# Editing a nanobody against an acyl carrier protein

The target is the acyl carrier protein ACP from Teredinibacter turnerae.

Target sequence: MSMHDQLAALIESLLDIDMEELTADSHFKDLPGWDSVNAMRLIAHIETEFAIKLPIKEYLKAETLADVQTLIARAA

Starting nanobody (numbered sequentially, as is the target): QVQLVESGGGLVQVGGSLRLSCVVSGSVGTIYSLGWYRQAPGKRREMVADIAANGNEFYAGSVKGRFTISRDNAKKTSYLQMNNVKPEDTGVYYCRLDGPKKYWGQGTQVTVSS

Modelled complex:
Amino acid sequence: MSMHDQLAALIESLLDIDMEELTADSHFKDLPGWDSVNAMRLIAHIETEFAIKLPIKEYLKAETLADVQTLIARAA
Amino acid sequence: QVQLVESGGGLVQVGGSLRLSCVVSGSVGTIYSLGWYRQAPGKRREMVADIAANGNEFYAGSVKGRFTISRDNAKKTSYLQMNNVKPEDTGVYYCRLDGPKKYWGQGTQVTVSS
């Protein structure tokens, strides 16, 4: 499973959404249910599922899935 | 094989309290999180509370300060303590387990009456 597929599946699960297409260019602010609570849930779950630590300040600046994927790749 | 069984739902008066339990049975792998979601008629199912594997707790803004999630890993059980309930808390409450796979319970109805 690719990093994108793993991240997309995690986001779909956390927000309980049925996404037809979630791409690297997708913006978090456009996702149903996205808010500050879910942003903090996502980083906690990423760190667990990918077994990494992400820089919180850079994570909070991320606007797209690609931005988060870049951070995950740097932390791996 | 993996089953999530919710219990503790029912009718509760406005301002009252209710405690929900979710027992996980079967062979699960690593548990990444345990959570509670709810669905009111005609609305999306929404997160109510979530405990991530690192122990961090998350709450929807509408329930923060009133609801408390907890878990007992030895018993594979999640609890949702609902205090000072409001009419908008009415709905079907589902527990969810996240691991290598994701599992939902069947749901338990909570109805808040005035």

All structures and rankings here are computed, so any change in binding is a prediction rather than a measurement.

## 1. A53Y

The first variant carries A53Y in CDR2 and ranks worse than the parent sequence, which is the starting nanobody. Binder A53 only grazes T48 on a target helix. With tyrosine there, no reliable pose is predicted. The small methyl group may occupy a spot that cannot easily take an aromatic ring, and the edit is dropped.

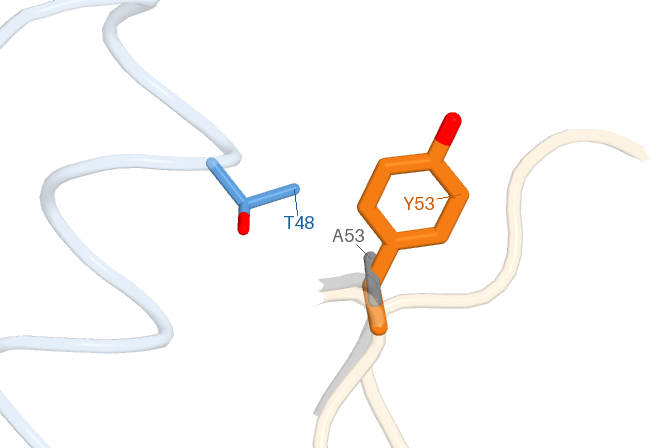
A53Y beside target T48, with the old side chain in gray, the new one in orange and target residues in blue. Dashes in these pictures mark polar contacts in a single prediction; the text goes by what most predictions agree on, which may be fewer bonds.

## 2. S33R

Placing S33R in CDR1 gives a variant that ranks worse. The binder's serine sits just within reach of target H45, while the arginine variant has no dependable placement on the target. A long, positive side chain could be crowded here, or repelled by the target's nearby R41. The parent sequence keeps S33.

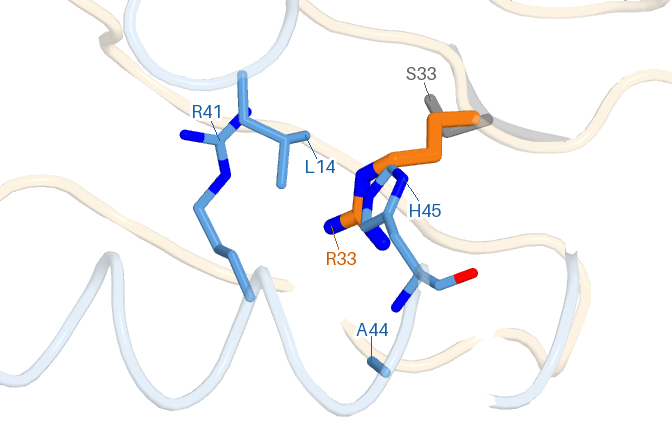
S33R laid onto the earlier design's pose, with target L14, R41, A44 and H45.

## 3. F58W

With F58W in CDR2, the variant ranks worse and is set aside. Binder F58 rests against a helical patch of the target formed by M40, R41 and A44. Tryptophan is also aromatic, yet it leaves the binding geometry uncertain. The patch probably selects for shape as well as nonpolar character, fitting a phenyl ring better than the wider indole.

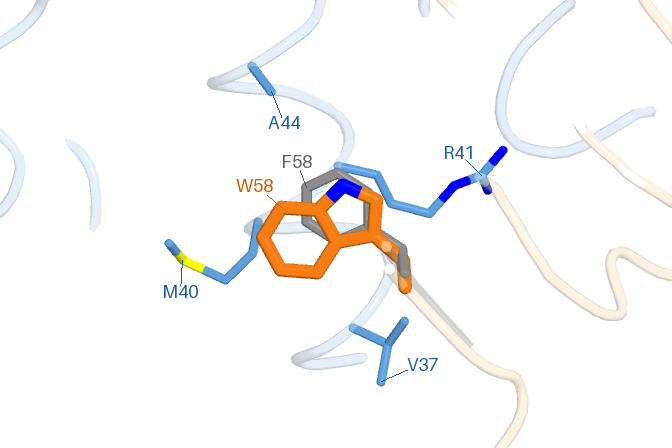
F58W with target V37, M40, R41 and A44.

## 4. R96W

The CDR3 edit R96W ranks far better than the parent sequence. Binder R96 deals only with target S13, packing against it and hydrogen bonding to both its side chain and its backbone. W96 keeps a hydrogen bond to S13 and lies against target L14 and H45, bridging two helical stretches. The indole seems well suited to this spot because it pairs a hydrogen bond donor with a broad nonpolar face.

Nearby, binder D98 now packs against and hydrogen bonds to target H45, although it also comes close to the like charge of target E49. R96W is carried forward into the parent sequence.

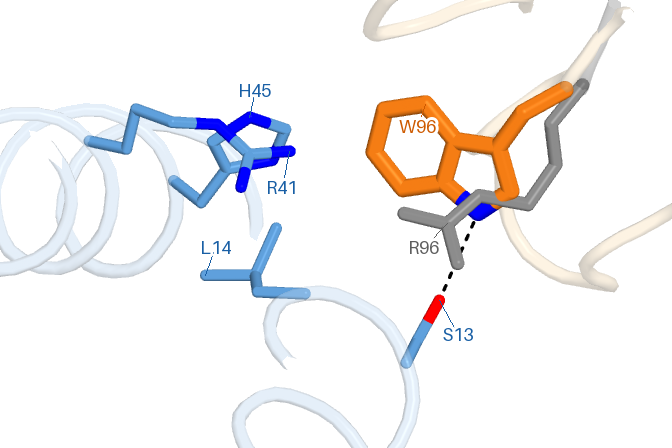
R96W with target S13, L14, R41 and H45.

## 5. D50R

Reversing a CDR2 charge with D50R makes the variant rank far worse. Binder D50 packs against target R41, forms a salt bridge with it and hydrogen bonds to target H45. The arginine variant cannot be placed with confidence. The likely cause is the loss of the carboxylate that pairs with R41, compounded by bringing two positive groups together. D50 stays.

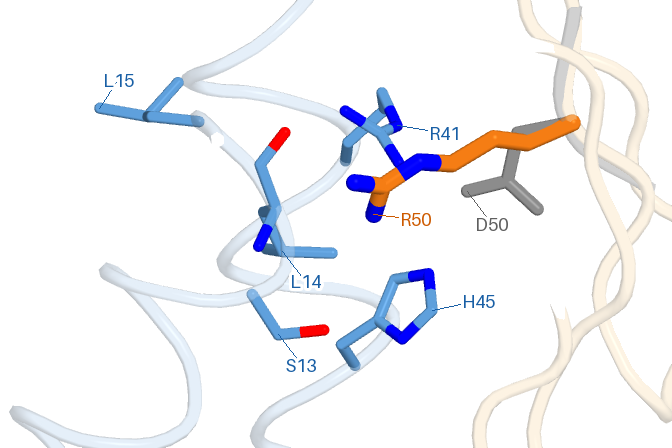
D50R laid onto the earlier design's pose, with target S13, L14, L15, R41 and H45.

## 6. K102P

A variant with K102P in CDR3 ranks far worse and is discarded. In the parent sequence, binder K102 leans on target S13 and forms a salt bridge with target E49. No convincing complex emerges with proline, which removes the charge, restricts the backbone and lacks an amide hydrogen. Either lost contacts or a distorted loop could be responsible, and this edit cannot separate them.

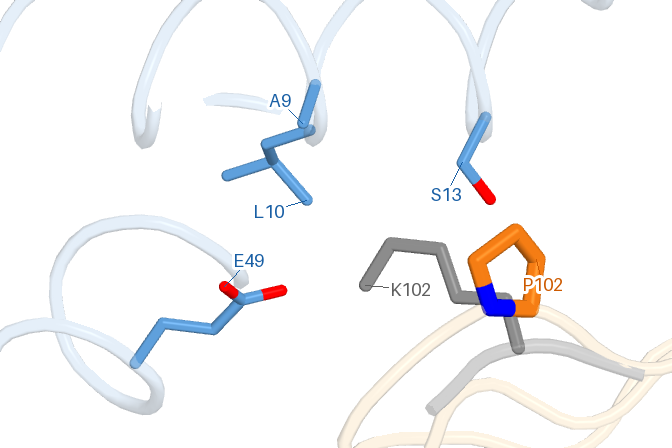
K102P laid onto the earlier design's pose, with target A9, L10, S13 and E49.

## 7. D50N

D50N, a much gentler change to the CDR2 aspartate, ranks far worse. Asparagine is about the same size and can still form hydrogen bonds, but it cannot reproduce the salt bridge from binder D50 to target R41. The predicted pose becomes unreliable. Taken with D50R, this suggests that the negative charge itself matters beside target R41 and H45. The parent sequence is unchanged.

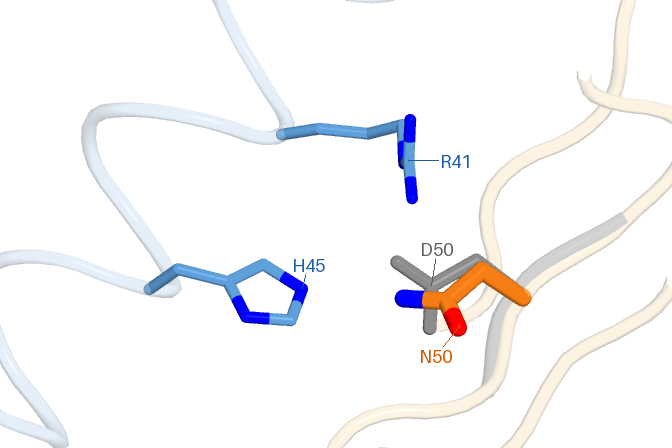
D50N laid onto the earlier design's pose, with target R41 and H45.

## 8. W96Q

Exchanging the CDR3 tryptophan through W96Q yields a variant that ranks far worse. Binder W96 hydrogen bonds to target S13 while covering L14 and H45, and with glutamine the model finds no trustworthy pose. Like the original arginine, glutamine is flexible and can donate hydrogen bonds, but it has no broad ring. That points to packing as the main advantage of W96, which is retained.

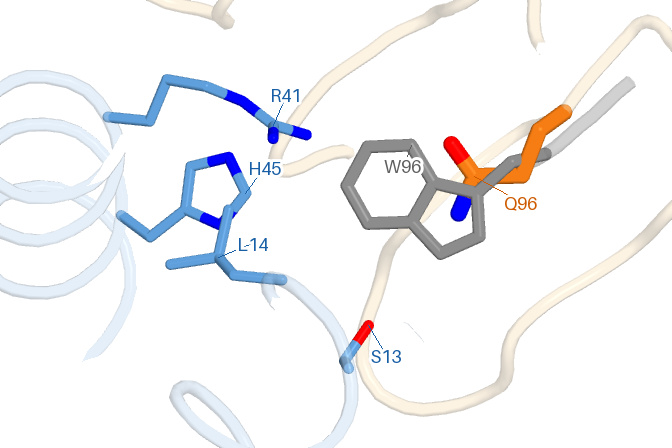
W96Q with target S13, L14, R41 and H45.

## 9. Y32I

The variant bearing Y32I in CDR1 ranks worse. Binder Y32 lies across target T48 and E49, whereas isoleucine touches T48 alone. The shorter, branched side chain covers less of the helix, though one comparison cannot establish that the missing E49 contact causes the decline. The edit is not kept.

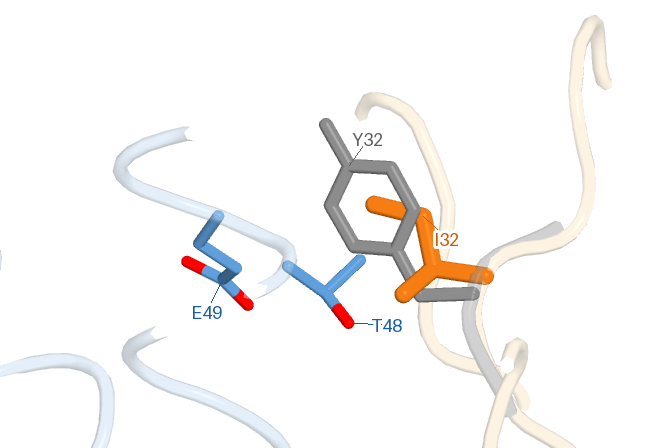
Y32I with target T48 and E49.

## 10. F58D

F58D puts an acid into CDR2, and the variant ranks far worse. The binder gives up the ring that rests on target M40, R41 and A44, and no clear pose remains. An aspartate near R41 might seem attractive, but this position appears to need nonpolar contact with the methionine, the alanine and the arginine's hydrocarbon stem. F58 remains in place.

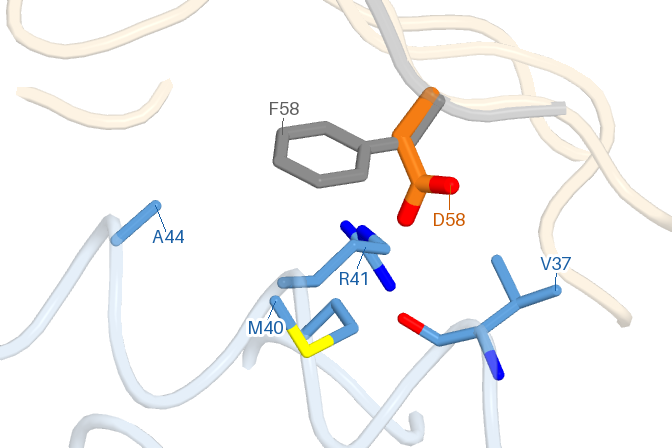
F58D laid onto the earlier design's pose, with target V37, M40, R41 and A44.

## 11. A52D

Introducing A52D into CDR2 produces a variant that ranks far worse. Binder A52 has no consistent contact with the target, and the aspartate variant has no reliable pose, so the contacts do not explain the result. A charge here might be costly to shield from water or might disturb the loop near binder D50. The parent sequence keeps its alanine.

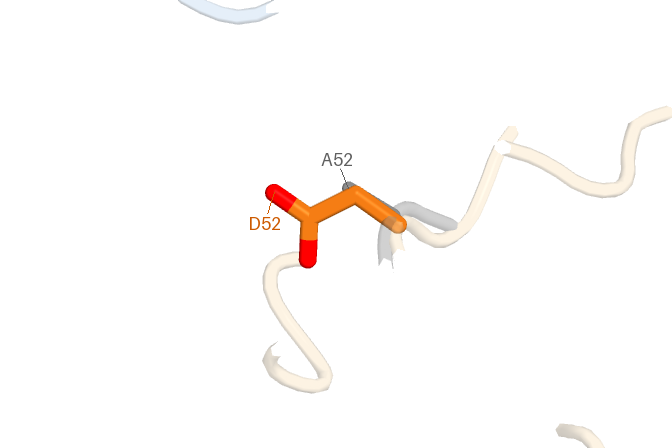
A52D laid onto the earlier design's pose, with no target residue close enough to be drawn.

## 12. Y32V

With Y32V in CDR1, the variant ranks about level with the parent sequence, which stays as it is. Valine makes no lasting contact with the target, giving up the tyrosine's packing on target T48 and E49. Binder A53 now packs against T48, while binder D98 stops packing on target H45.

The contacts made by Y32 therefore look dispensable, perhaps because a neighbor can partly stand in. They do not readily explain why valine is tolerated when isoleucine, which keeps more contact, ranks worse.

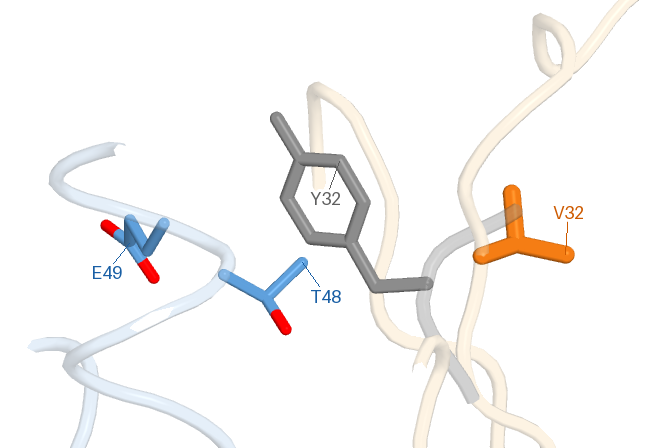
Y32V with target T48 and E49.

## 13. Y59V

The CDR2 edit Y59V ranks far worse and is left behind. Binder Y59 only brushes target V37, yet the valine variant has no well-defined placement. So faint a contact hardly accounts for the decline. The tyrosine may instead support the nanobody's own structure and help position the adjacent F58.

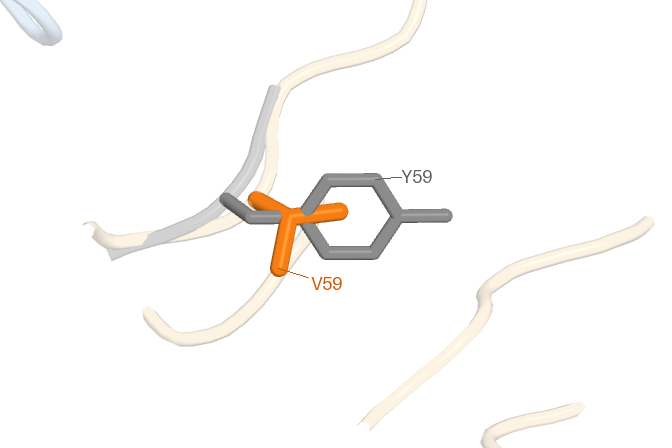
Y59V laid onto the earlier design's pose, with no target residue close enough to be drawn.

## 14. D98Y

Changing CDR3 by D98Y gives a variant that ranks better. Binder D98 packs against and hydrogen bonds to target H45, but sits near the negative charge of target E49. Y98 instead packs against target L10, S13 and E49, and hydrogen bonds to E49. The gain plausibly comes from replacing a repulsion with a hydrogen bond while covering nonpolar surface at L10.

The rest of the interface adjusts. Binder A52 now meets target H45, binder Y32 leaves target T48 and E49, and binder K102 loses its salt bridge to E49. The improvement comes despite these losses, and D98Y joins R96W in the parent sequence.

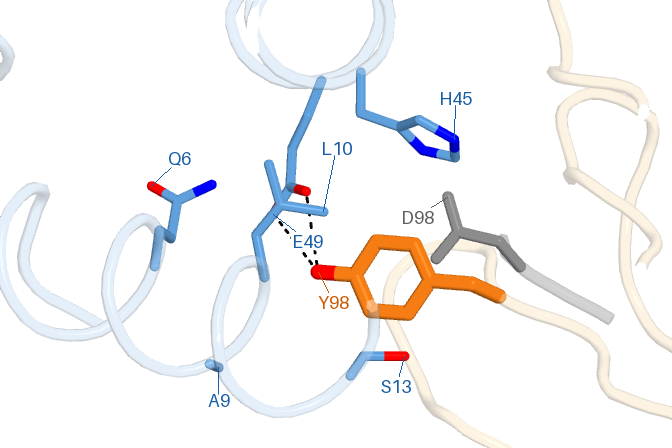
D98Y with target Q6, A9, L10, S13, H45 and E49.

## 15. W96H

The variant with W96H in CDR3 ranks far worse. Histidine preserves the hydrogen bond to target S13 but loses the tryptophan's packing on S13, L14 and H45. Binder Y98 shifts to pack on target L14 and H45 and hydrogen bond to R41, abandoning target L10 and E49.

Arginine, glutamine and histidine all fall short at position 96, which suggests that hydrogen bonding cannot substitute for a large ring. W96 is kept.

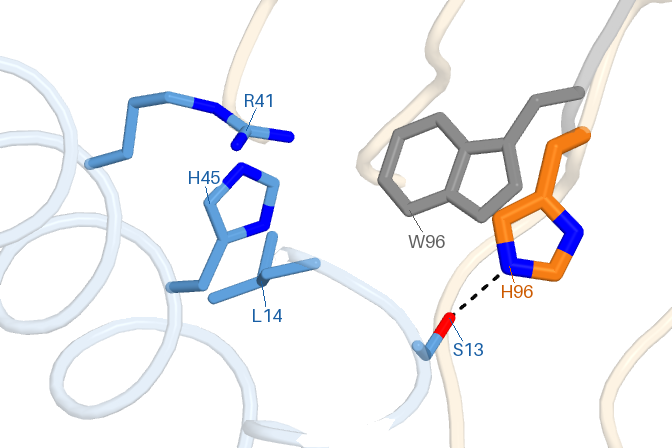
W96H with target S13, L14, R41 and H45.

## 16. A52V

A52V enlarges a CDR2 side chain, and the variant ranks better. In the current parent sequence, binder A52 packs against target H45. Valine holds that contact and extends to target T48. A little extra nonpolar bulk appears to fill the space along this helix without the charge that aspartate brings.

Binder Y32 also regains its packing on target T48 and E49. Binder W96 loses its hydrogen bond to target S13, further evidence that the tryptophan contributes mainly through packing. A52V is carried forward.

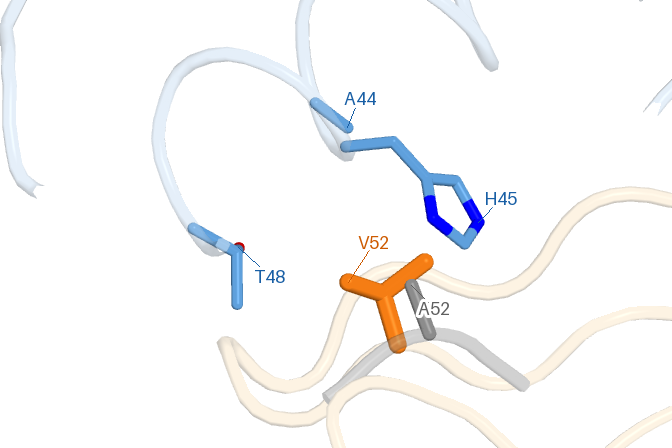
A52V with target A44, H45 and T48.

## 17. F58A

Trimming the CDR2 ring with F58A leaves a variant that ranks far worse, and the edit is dropped. Binder F58 covers target M40, R41 and A44, but A58 touches target L14 instead, implying a shifted pose. Framework residue Y37 of the binder also loses its packing on L14 and its hydrogen bond to the backbone of target S13. With larger, charged and smaller replacements all ranking worse, phenylalanine seems to provide the fit that holds the binder in position.

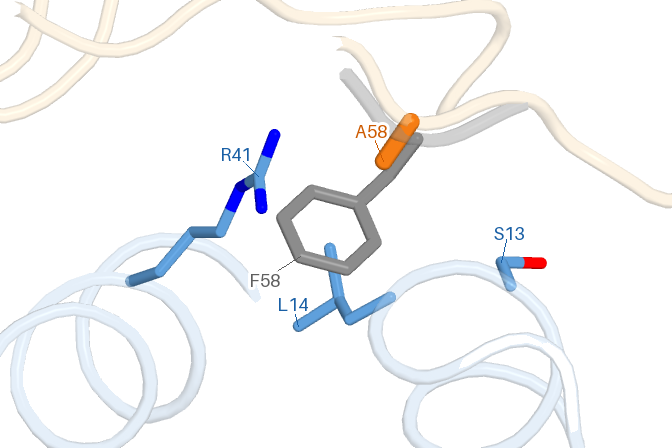
F58A with the old binder laid onto the new pose, showing target S13, L14 and R41.

## What the target wants from a binder

The best design combines R96W, D98Y and A52V. It ranks far better than the starting nanobody, and its interface is predicted with confidence.

Final sequence: QVQLVESGGGLVQVGGSLRLSCVVSGSVGTIYSLGWYRQAPGKRREMVADIVANGNEFYAGSVKGRFTISRDNAKKTSYLQMNNVKPEDTGVYYCWLYGPKKYWGQGTQVTVSS

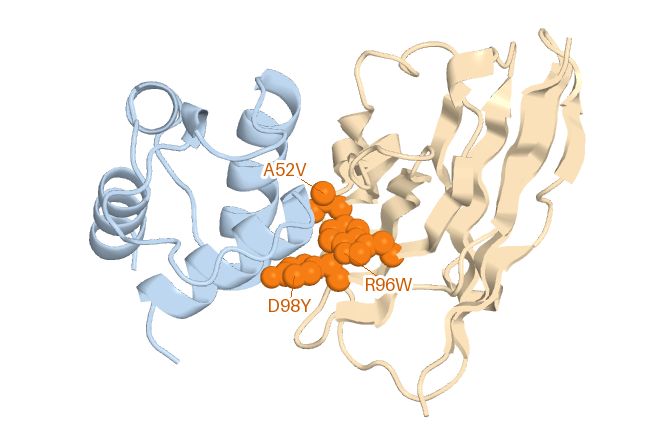
The final complex, with the target in pale blue, the binder in pale orange and side chains that differ from the start as orange spheres.

The predictions favor well-fitted rings against the target's helices. Binder position 96 prefers tryptophan, spanning target S13, L14 and H45. Position 58 prefers phenylalanine on target M40, R41 and A44. At position 98, tyrosine covers target L10 and offers a hydrogen bond to E49. Between these rings, position 50 needs a negative charge for target R41, with aspartate also bonding to H45, and position 52 benefits from a compact nonpolar side chain against H45 and T48.

The binder's framework supplies further contacts, though no variant tests them. Y37 engages target S13, L14 and R41, and M47 packs on R41. R44 meets the backbone of target L15 and the loop residue P32, while R45 and W104 flank target D16, with R45 forming a salt bridge.

The predictions argue against removing the charge at binder position 50, shrinking the ring at 96 or replacing F58. They also disfavor arginine at 33, aspartate at 52, tyrosine at 53, valine at 59 and proline at 102. Position 32 is less clear-cut, tolerating valine but faring worse with isoleucine. Sparse contact with this target does not mean that a binder position is free to change.